The target is a winged helix-turn-helix transcriptional regulator from Micromonosporaceae.

Target sequence: MHSFQRVYDAVRLCGHRWSLEILTALQQGQPMRFTDLLHTISPAPSSKSLNEALRRLQEHGLVGHVEGTEGSRYALTEAGEELLPVLMSFLADLGQWLDTYGDETSQPSANNRTRP

Starting nanobody binder, numbered sequentially: QVQLQESGGGLVQAGGSLRLSCAASGRTSSLKIAGWFRQAPGKEREFVAAVLVRGRAPYNADSVKGRFTISRDNAKNTVSLQMNSLKPEDTAVYYCAAVDSNTFSLSNIDYWGQGTQVTVSS

This is the structural model for those sequences.
Amino acid sequence: MHSFQRVYDAVRLCGHRWSLEILTALQQGQPMRFTDLLHTISPAPSSKSLNEALRRLQEHGLVGHVEGTEGSRYALTEAGEELLPVLMSFLADLGQWLDTYGDETSQPSANNRTRP
Amino acid sequence: QVQLQESGGGLVQAGGSLRLSCAASGRTSSLKIAGWFRQAPGKEREFVAAVLVRGRAPYNADSVKGRFTISRDNAKNTVSLQMNSLKPEDTAVYYCAAVDSNTFSLSNIDYWGQGTQVTVSS
């Protein structure tokens, strides 16, 4: 068993602002222009925030960047493509957990009502 | 070290087709993006098409979209450019290019081929 540091680093990267939204938008498989990403992500990030997030994902090898005369375009790398289904499965399970326990764990002063 | 060698250039009539190939040799496992630039006389070198070596989505410049198709054969370490419906304005020297990084741009290319001439006559 390796140390958890690599797992913590991966979770931090994926949990950073806009990371999930960018990876999900690029899941479509077509390269997207910077402006396409701005219009697809809701709520829209600022241009500065989107650029910072894209650079972070590129530095970690999840996003590829092609710059042509018409501007920059982005797509998932193989690593990004393989990571995304892992993330989506985890987030779906987490969402179900939150549906069951989220109100109880977020309201420590609330009365404890038993659910069916 | 990676060496890139283009082939398939030549003279063709407008409306015709050509297929360019780029063979990579050397330490090719480091390559992440490969593609093509072109340079017409008196003009700056411009992006044509690129593909992630391990990925699915090809990139095409708007001027060649629908007419050119980039593909790769990882078993042969080749990247190919199928050029259909050629126009006189496609006349240029075509350069194979590749990078070890996740950014493919004219200022960031790690490896260049020597170029192959494509001439489209009207």
């Amino acid at each position: 068993m390796h140390s958890f540091q690599r797992v913590y680093d991966a979770v931090r990267l994926c949990g950073h602002r806009w990371s999930l939204e960018i990876l999900t938008a690029l899941q479509q498989g077509q390269p997207m222009r910077f402006t396409d990403l701005l219009h697809t992500i809701s709520p829209a990030p600022s241009s500065k925030s989107l650029n910072e997030a894209l650079r972070r994902l590129q530095e970690h090898g999840l996003v590829g960047h092609v710059e042509g005369t018409e501007g920059s375009r982005y797509a998932l790398t193989e690593a990004g493509e393989e990571l995304l289904p892992v993330l989506m499965s985890f987030l779906a399970d987490l969402g179900q957990w939150l549906d069951t326990y989220g109100d109880e764990t977020s309201q420590p002063s609330a009365n404890n009502r038993t659910r069916p | 070290q990676v060496q890139l060698q283009e082939s398939g250039g030549g003279l063709v009539q407008a409306g015709g087709s050509l297929r360019l190939s780029c063979a990579a040799s050397g330490r090719t496992s480091s390559l992440k993006i490969a593609g093509w630039f072109r340079q017409a006389p008196g003009k700056e070198r411009e992006f044509v098409a690129a593909v992630l070596v391990r990925g699915r989505a090809p990139y095409n410049a708007d001027s060649v979209k629908g007419r050119f198709t980039i593909s790769r054969d990882n078993a042969k370490n080749t990247v190919s450019l199928q050029m259909n419906s050629l126009k006189p304005e496609d006349t240029a020297v075509y350069y194979c290019a590749a990078v070890d990084s996740n950014t493919f741009s004219l200022s960031n290319i790690d490896y260049w081929g020597q170029g192959t001439q494509v001439t489209v006559s009207s």

All structures, and all verdicts on whether binding rises or falls, are computed rather than measured.

## Mutant 1

Problem: The binder's G55, in CDR2, has no steady contact. Its N102, in CDR3, hydrogen-bonds to the backbone of target Q58 and H65. Where does G55Y/N102V stand against the starting design, our running best?

Solution: Far behind, by prediction. No reliable pose emerges, and neither mutation can be blamed alone.

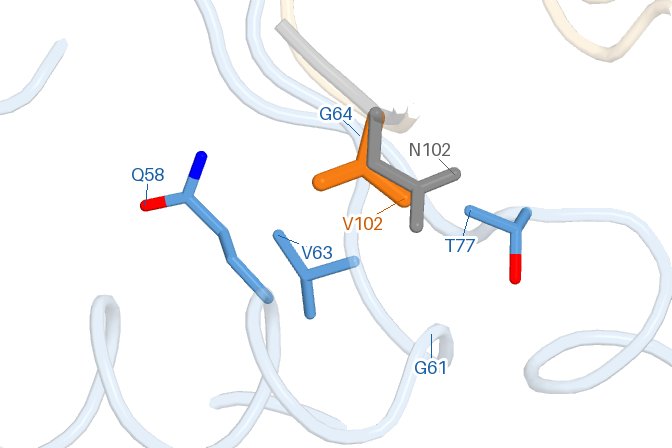
N102V near target Q58 and G61, with the old side chain gray, the new one orange and target residues blue. The close-ups each come from a single predicted structure, whose polar contacts are dashed; the text follows the consensus of the predictions, so the two can differ.

## Mutant 2

Problem: The binder's R56 grazes target E81, while N102 bonds to target Q58 and H65. Is R56K/N102S a downgrade?

Solution: Yes, a predicted downgrade, with an uncertain pose. Lysine keeps the charge, but serine may be too short to replace asparagine's hydrogen bond.

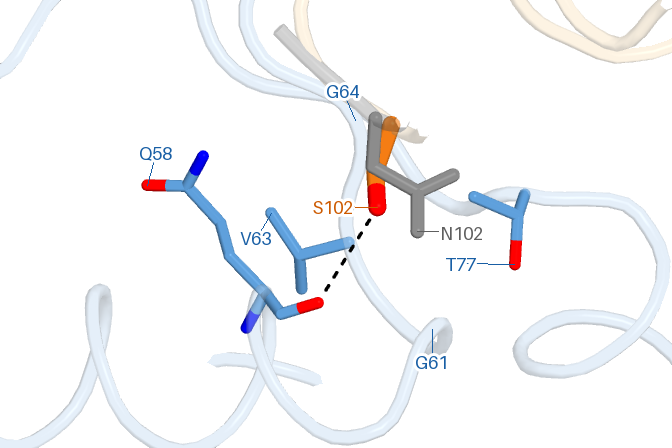
N102S near target Q58, G61 and T77.

## Mutant 3

Problem: The binder's T103 hydrogen-bonds to target Q58 and rests against H65; R56 skims target E81. R56S/T103L: keep or toss?

Solution: Toss; predicted binding worsens greatly, and the binder cannot be placed reliably. Losing a hydroxyl at 103 or a charge at 56 could each contribute.

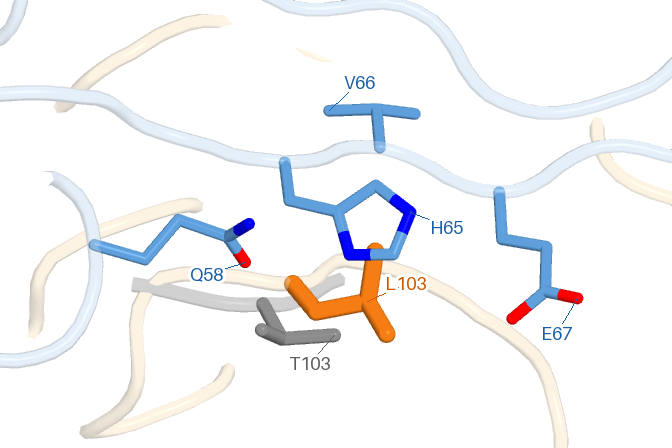
T103L laid onto the earlier pose, near target Q58 and H65.

## Mutant 4

Problem: The binder's R54 meets target E78 through a salt bridge, packing and a backbone hydrogen bond. T103 touches target Q58 and H65. Does R54K/T103I raise, lower or preserve binding?

Solution: It lowers predicted binding sharply, leaving no dependable pose. Isoleucine lacks threonine's hydroxyl and lysine lacks arginine's forked hydrogen-bonding group, so either may matter.

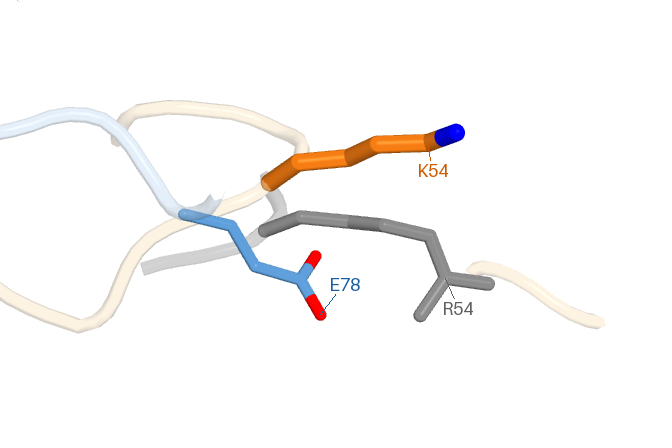
R54K beside target E78.

## Mutant 5

Problem: The binder's Y59 lies against target P31, V66, R73 and Y74 and hydrogen-bonds to the A75 backbone. Its F104 touches target V66 and pairs backbones with H65 and E67. How would you describe the impact of Y59V/F104Q?

Solution: Strongly negative, most likely, with no trustworthy pose predicted. Both rings around target V66 go at once, perhaps stripping away too much nonpolar contact.

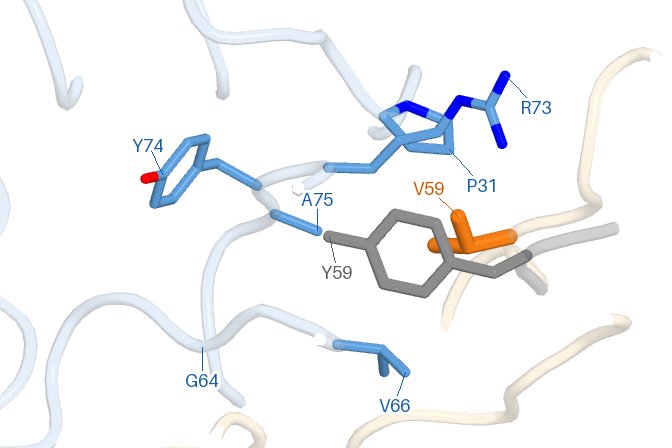
Y59V near target P31, V66 and R73.

## Mutant 6

Problem: The binder's G55 has no lasting partner, while Y59 reaches target P31, V66, R73, Y74 and A75. Where does G55Y/Y59I stand relative to the running best?

Solution: Behind it, in the prediction. Y55 gains target T77, but I59 retains only P31, V66 and R73. The binder's R54 loses its backbone bond to target E78, and its A57 leaves target P31, suggesting that CDR2 shifts.

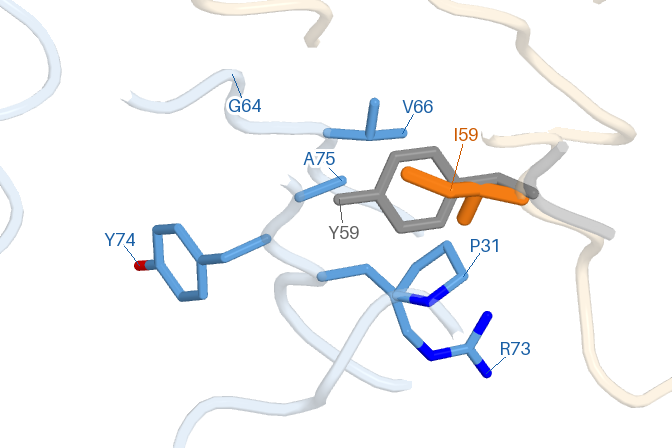
Y59I near target P31, V66 and R73.

## Mutant 7

Problem: Again take the binder's Y59, spanning target P31 to A75, and F104, against target H65, V66 and E67. Is Y59V/F104L a downgrade?

Solution: No, a predicted upgrade, and it becomes the running best. V59 touches only target P31, V66 and R73, while L104 keeps both backbone bonds but loses V66. These contacts do not explain the gain. Still, mutant 5 differs only by having glutamine at 104, so that position appears to prefer a nonpolar side chain.

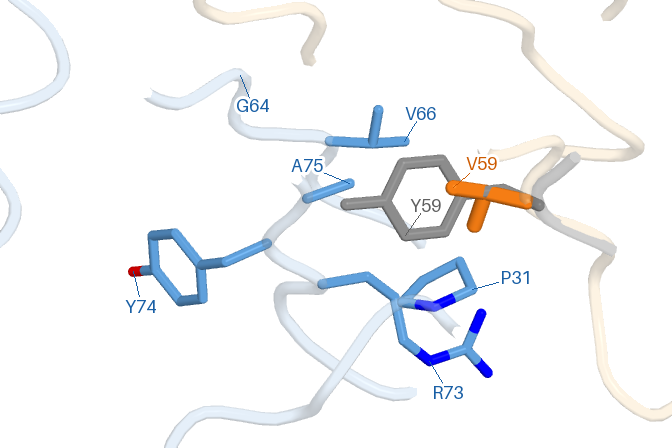
Y59V among target P31, V66, R73 and A75.

## Mutant 8

Problem: The binder's V59 now contacts target P31, V66 and R73. V59Y: keep or toss?

Solution: Keep; predicted binding improves. Tyrosine retains those contacts and hydrogen-bonds to the backbone of target G64 and A75, which valine's side chain cannot do. The binder's L104 also reaches target V66. The new running best differs from the start only by F104L, so that mutation earns credit on its own.

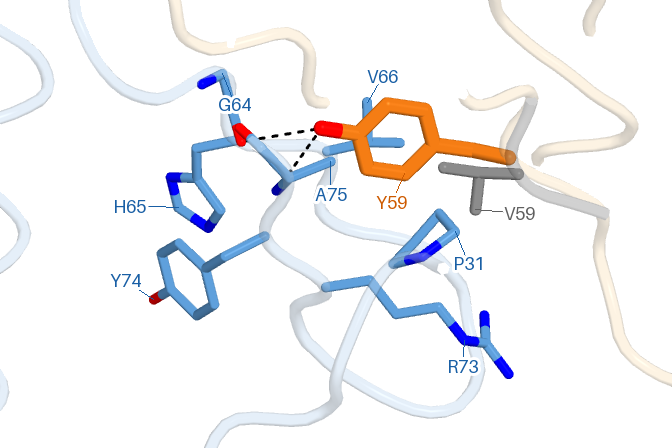
V59Y near target G64, V66 and A75.

## Mutant 9

Problem: In the running best, the binder's R54 and R56 form salt bridges with target E78 and E81, respectively. Does R54K/R56S raise, lower or preserve binding?

Solution: It lowers predicted binding greatly. K54 still touches target E78 and S56 bonds to the target's L76 backbone, but both salt bridges vanish. So do the backbone bond at 54, binder Y59's bonds to target G64 and A75, and binder N60's bond to target R73. The arginines probably anchor CDR2 on this acidic helix.

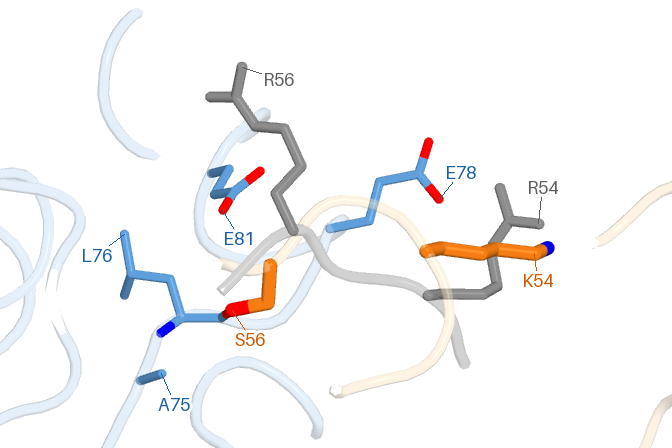
R54K/R56S beside target L76, E78 and E81.

## Mutant 10

Problem: The binder's G55 brushes target T77 and E78, and its A57 sits against target P31. What impact would you expect from G55Y/A57S?

Solution: A large negative one is predicted, and the pose is unresolved. Bulk at 55 may crowd the loop, or serine may be too polar for the proline.

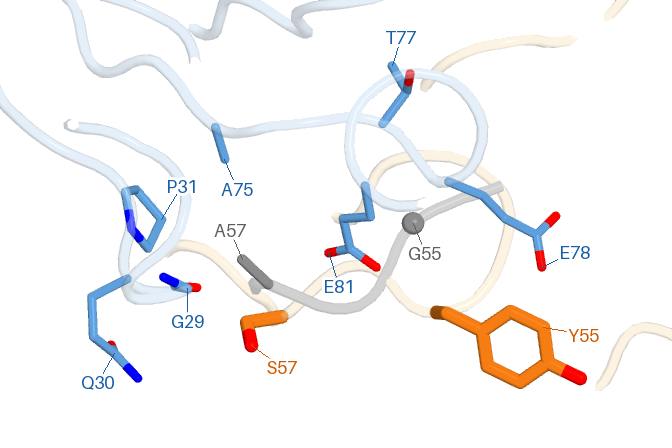
G55Y/A57S laid onto the earlier pose, near target P31, T77 and E78.

## Mutant 11

Problem: The binder's N102 bonds to the backbone of target Q58 and H65. Its T103 hydrogen-bonds to both residues and leans on H65. Where does N102Y/T103S stand?

Solution: Ahead, by prediction, so both mutations join the running best. Y102 keeps the backbone pairing with target H65 and spreads over Q58, G61 and T77. S103 still touches and bonds to target H65. The ring's broader contact plausibly outweighs the lost bonds to Q58, though neither mutation is tested alone.

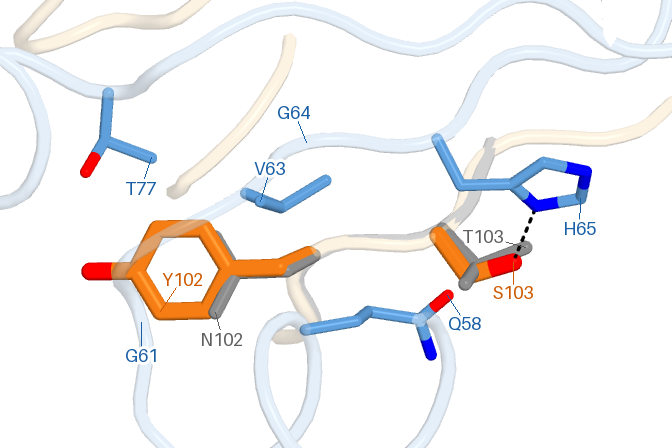
N102Y/T103S near target Q58, G61, H65 and T77.

## Mutant 12

Problem: The binder's L104 nestles against target V66 and pairs backbones with H65 and E67. Should L104Y be considered a downgrade?

Solution: Yes, a large predicted downgrade. Tyrosine keeps all those contacts, and binder Y102 gains target G64, but binder S103 stops packing against target H65. The contacts explain little here. Since leucine also beats phenylalanine, a ring may fit this spot less well.

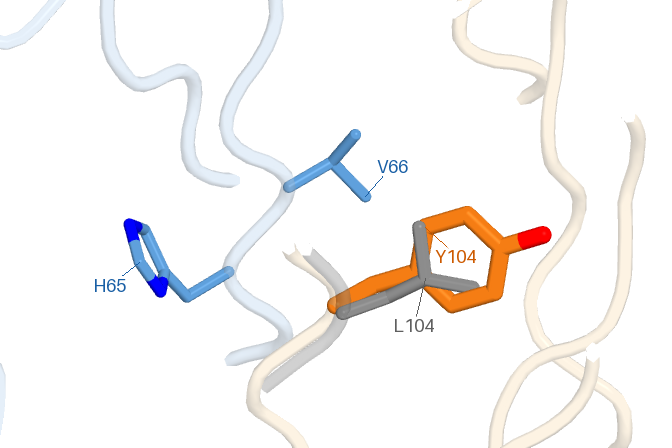
L104Y beside target H65 and V66.

## Mutant 13

Problem: The binder's Y59 covers target P31, V66, R73 and Y74 and bonds to G64 and A75. Its L104 also touches target V66. Y59N/L104S: keep or toss?

Solution: Toss; predicted binding falls steeply, and no credible pose remains. Two smaller, polar side chains probably leave the nonpolar patch at target P31 and V66 poorly covered.

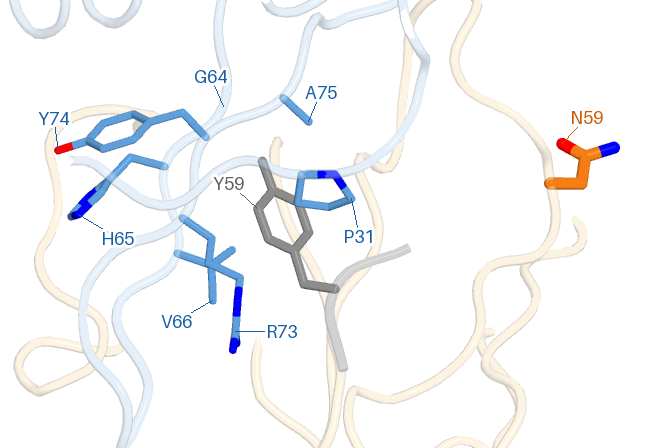
Y59N laid onto the earlier pose, near target P31, V66 and A75.

## Mutant 14

Problem: The binder's G55 only grazes target L76, T77 and E78. Does G55V raise, lower or preserve binding?

Solution: It lowers predicted binding sharply. Valine contacts target T77, E78 and E81, and binder I33 gains target V66, but the neighbours pay. The binder's L52 loses target T77, R54 its backbone bond to target E78, and R56 its contact with target E81. Glycine's small size or backbone freedom probably lets this loop seat properly.

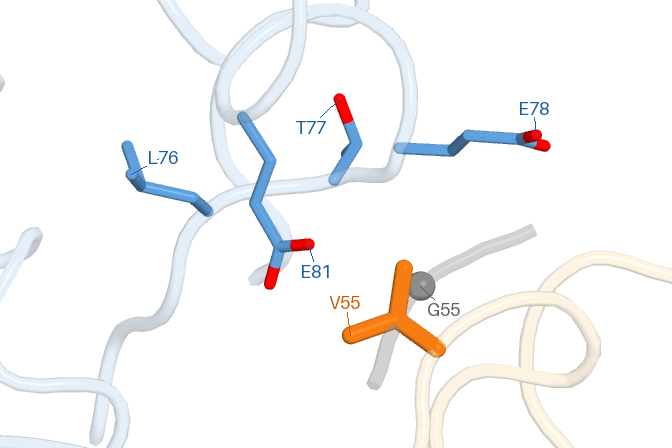
G55V beside target T77, E78 and E81.

## Mutant 15

Problem: The binder's G55 skims target L76 to E78, and its P58 lightly meets target P31. How would you describe the impact of G55L/P58Q?

Solution: Strongly negative, according to the prediction. Binder Q58 remains marginal, while L55 touches target T77, E78 and E81. The binder's L52, R54 and R56 lose the same contacts as with valine, which points to position 55, though removing the proline may contribute.

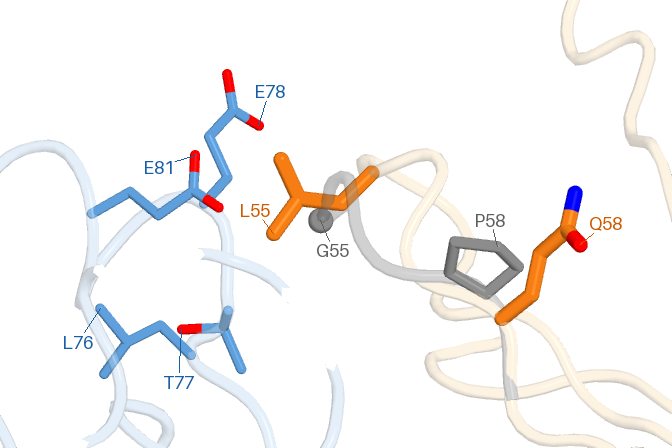
G55L/P58Q with target L76, T77, E78 and E81.

## Mutant 16

Problem: The binder's A57 rests on target P31, and its L104 meets target H65, V66 and E67. Where does A57V/L104Y stand against the running best?

Solution: Far behind, as modelled. V57 adds target G29 and Q30, and Y104 keeps leucine's contacts, but binder S103 again loses its packing against target H65. L104Y alone is costly, so we learn only that A57V does not rescue it.

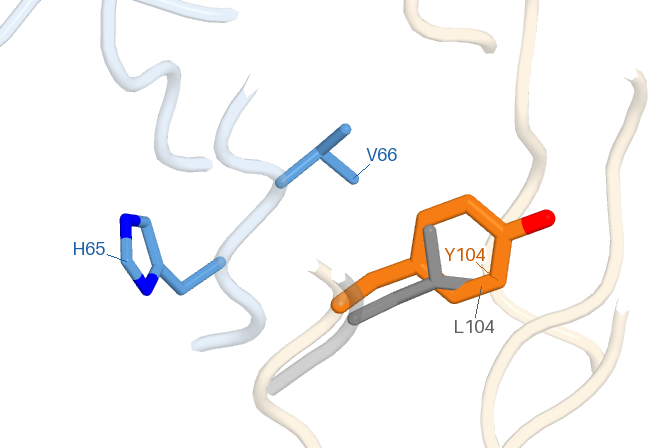
L104Y next to target H65 and V66.

## Mutant 17

Problem: The binder's Y102 lies across target Q58, G61 and T77 and pairs backbones with H65. Is Y102R a downgrade?

Solution: Yes, a severe one in the prediction, with no convincing pose. A flexible, charged side chain is probably a poor substitute for a flat ring on this uncharged patch.

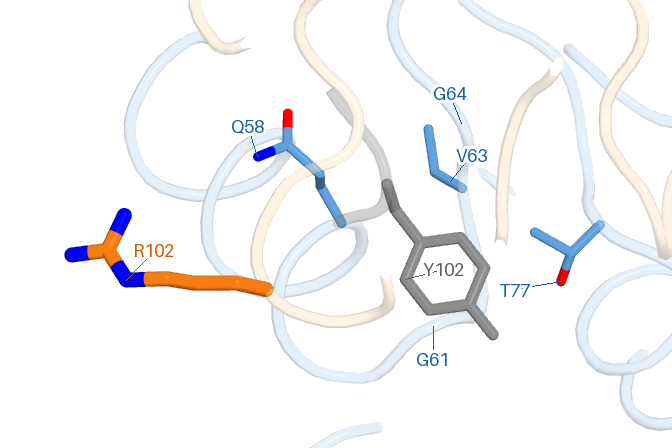
Y102R laid onto the earlier pose, near target Q58, G61 and T77.

## What the predictions favor

The best design is mutant 11, carrying N102Y/T103S/F104L. It is predicted to bind far better than the start, with a confidently modelled interface.

Final sequence: QVQLQESGGGLVQAGGSLRLSCAASGRTSSLKIAGWFRQAPGKEREFVAAVLVRGRAPYNADSVKGRFTISRDNAKNTVSLQMNSLKPEDTAVYYCAAVDSYSLSLSNIDYWGQGTQVTVSS

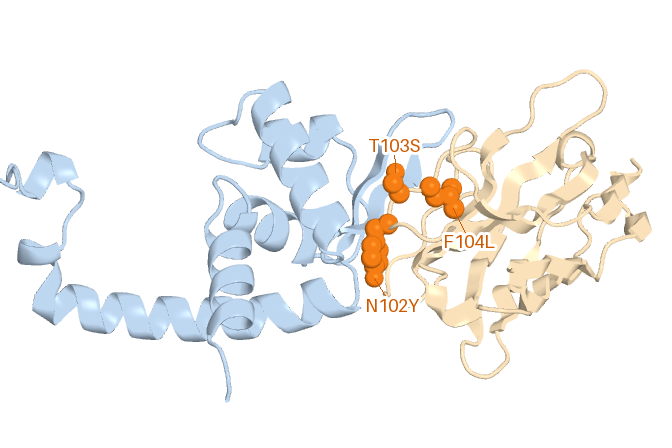
The final complex, with the target pale blue, the binder pale orange and side chains that differ from the start as orange spheres.

The predictions favor a CDR3 that pairs its backbone with the target's strand at H65 and E67. They prefer tyrosine at binder position 102 over target Q58, G61 and T77, a small hydroxyl-bearing residue at 103 beside target H65, and leucine at 104 against target V66.

In CDR2, they favor Y59, which combines broad packing with hydrogen bonds to the target's backbone, and arginines at 54 and 56 facing target E78 and E81. The binder's L52 and A57, along with framework F47 and D62, supply further contacts, though their individual worth is untested.

They disfavor arginine at 102, aromatic or polar residues at 104, and smaller residues at 59. Larger nonpolar residues at 103 also fare poorly, though only tried alongside other mutations. Finally, they favor leaving G55 alone: every mutant that replaces it falls behind, and wherever a pose is resolved, its new contacts come at the expense of neighbouring ones.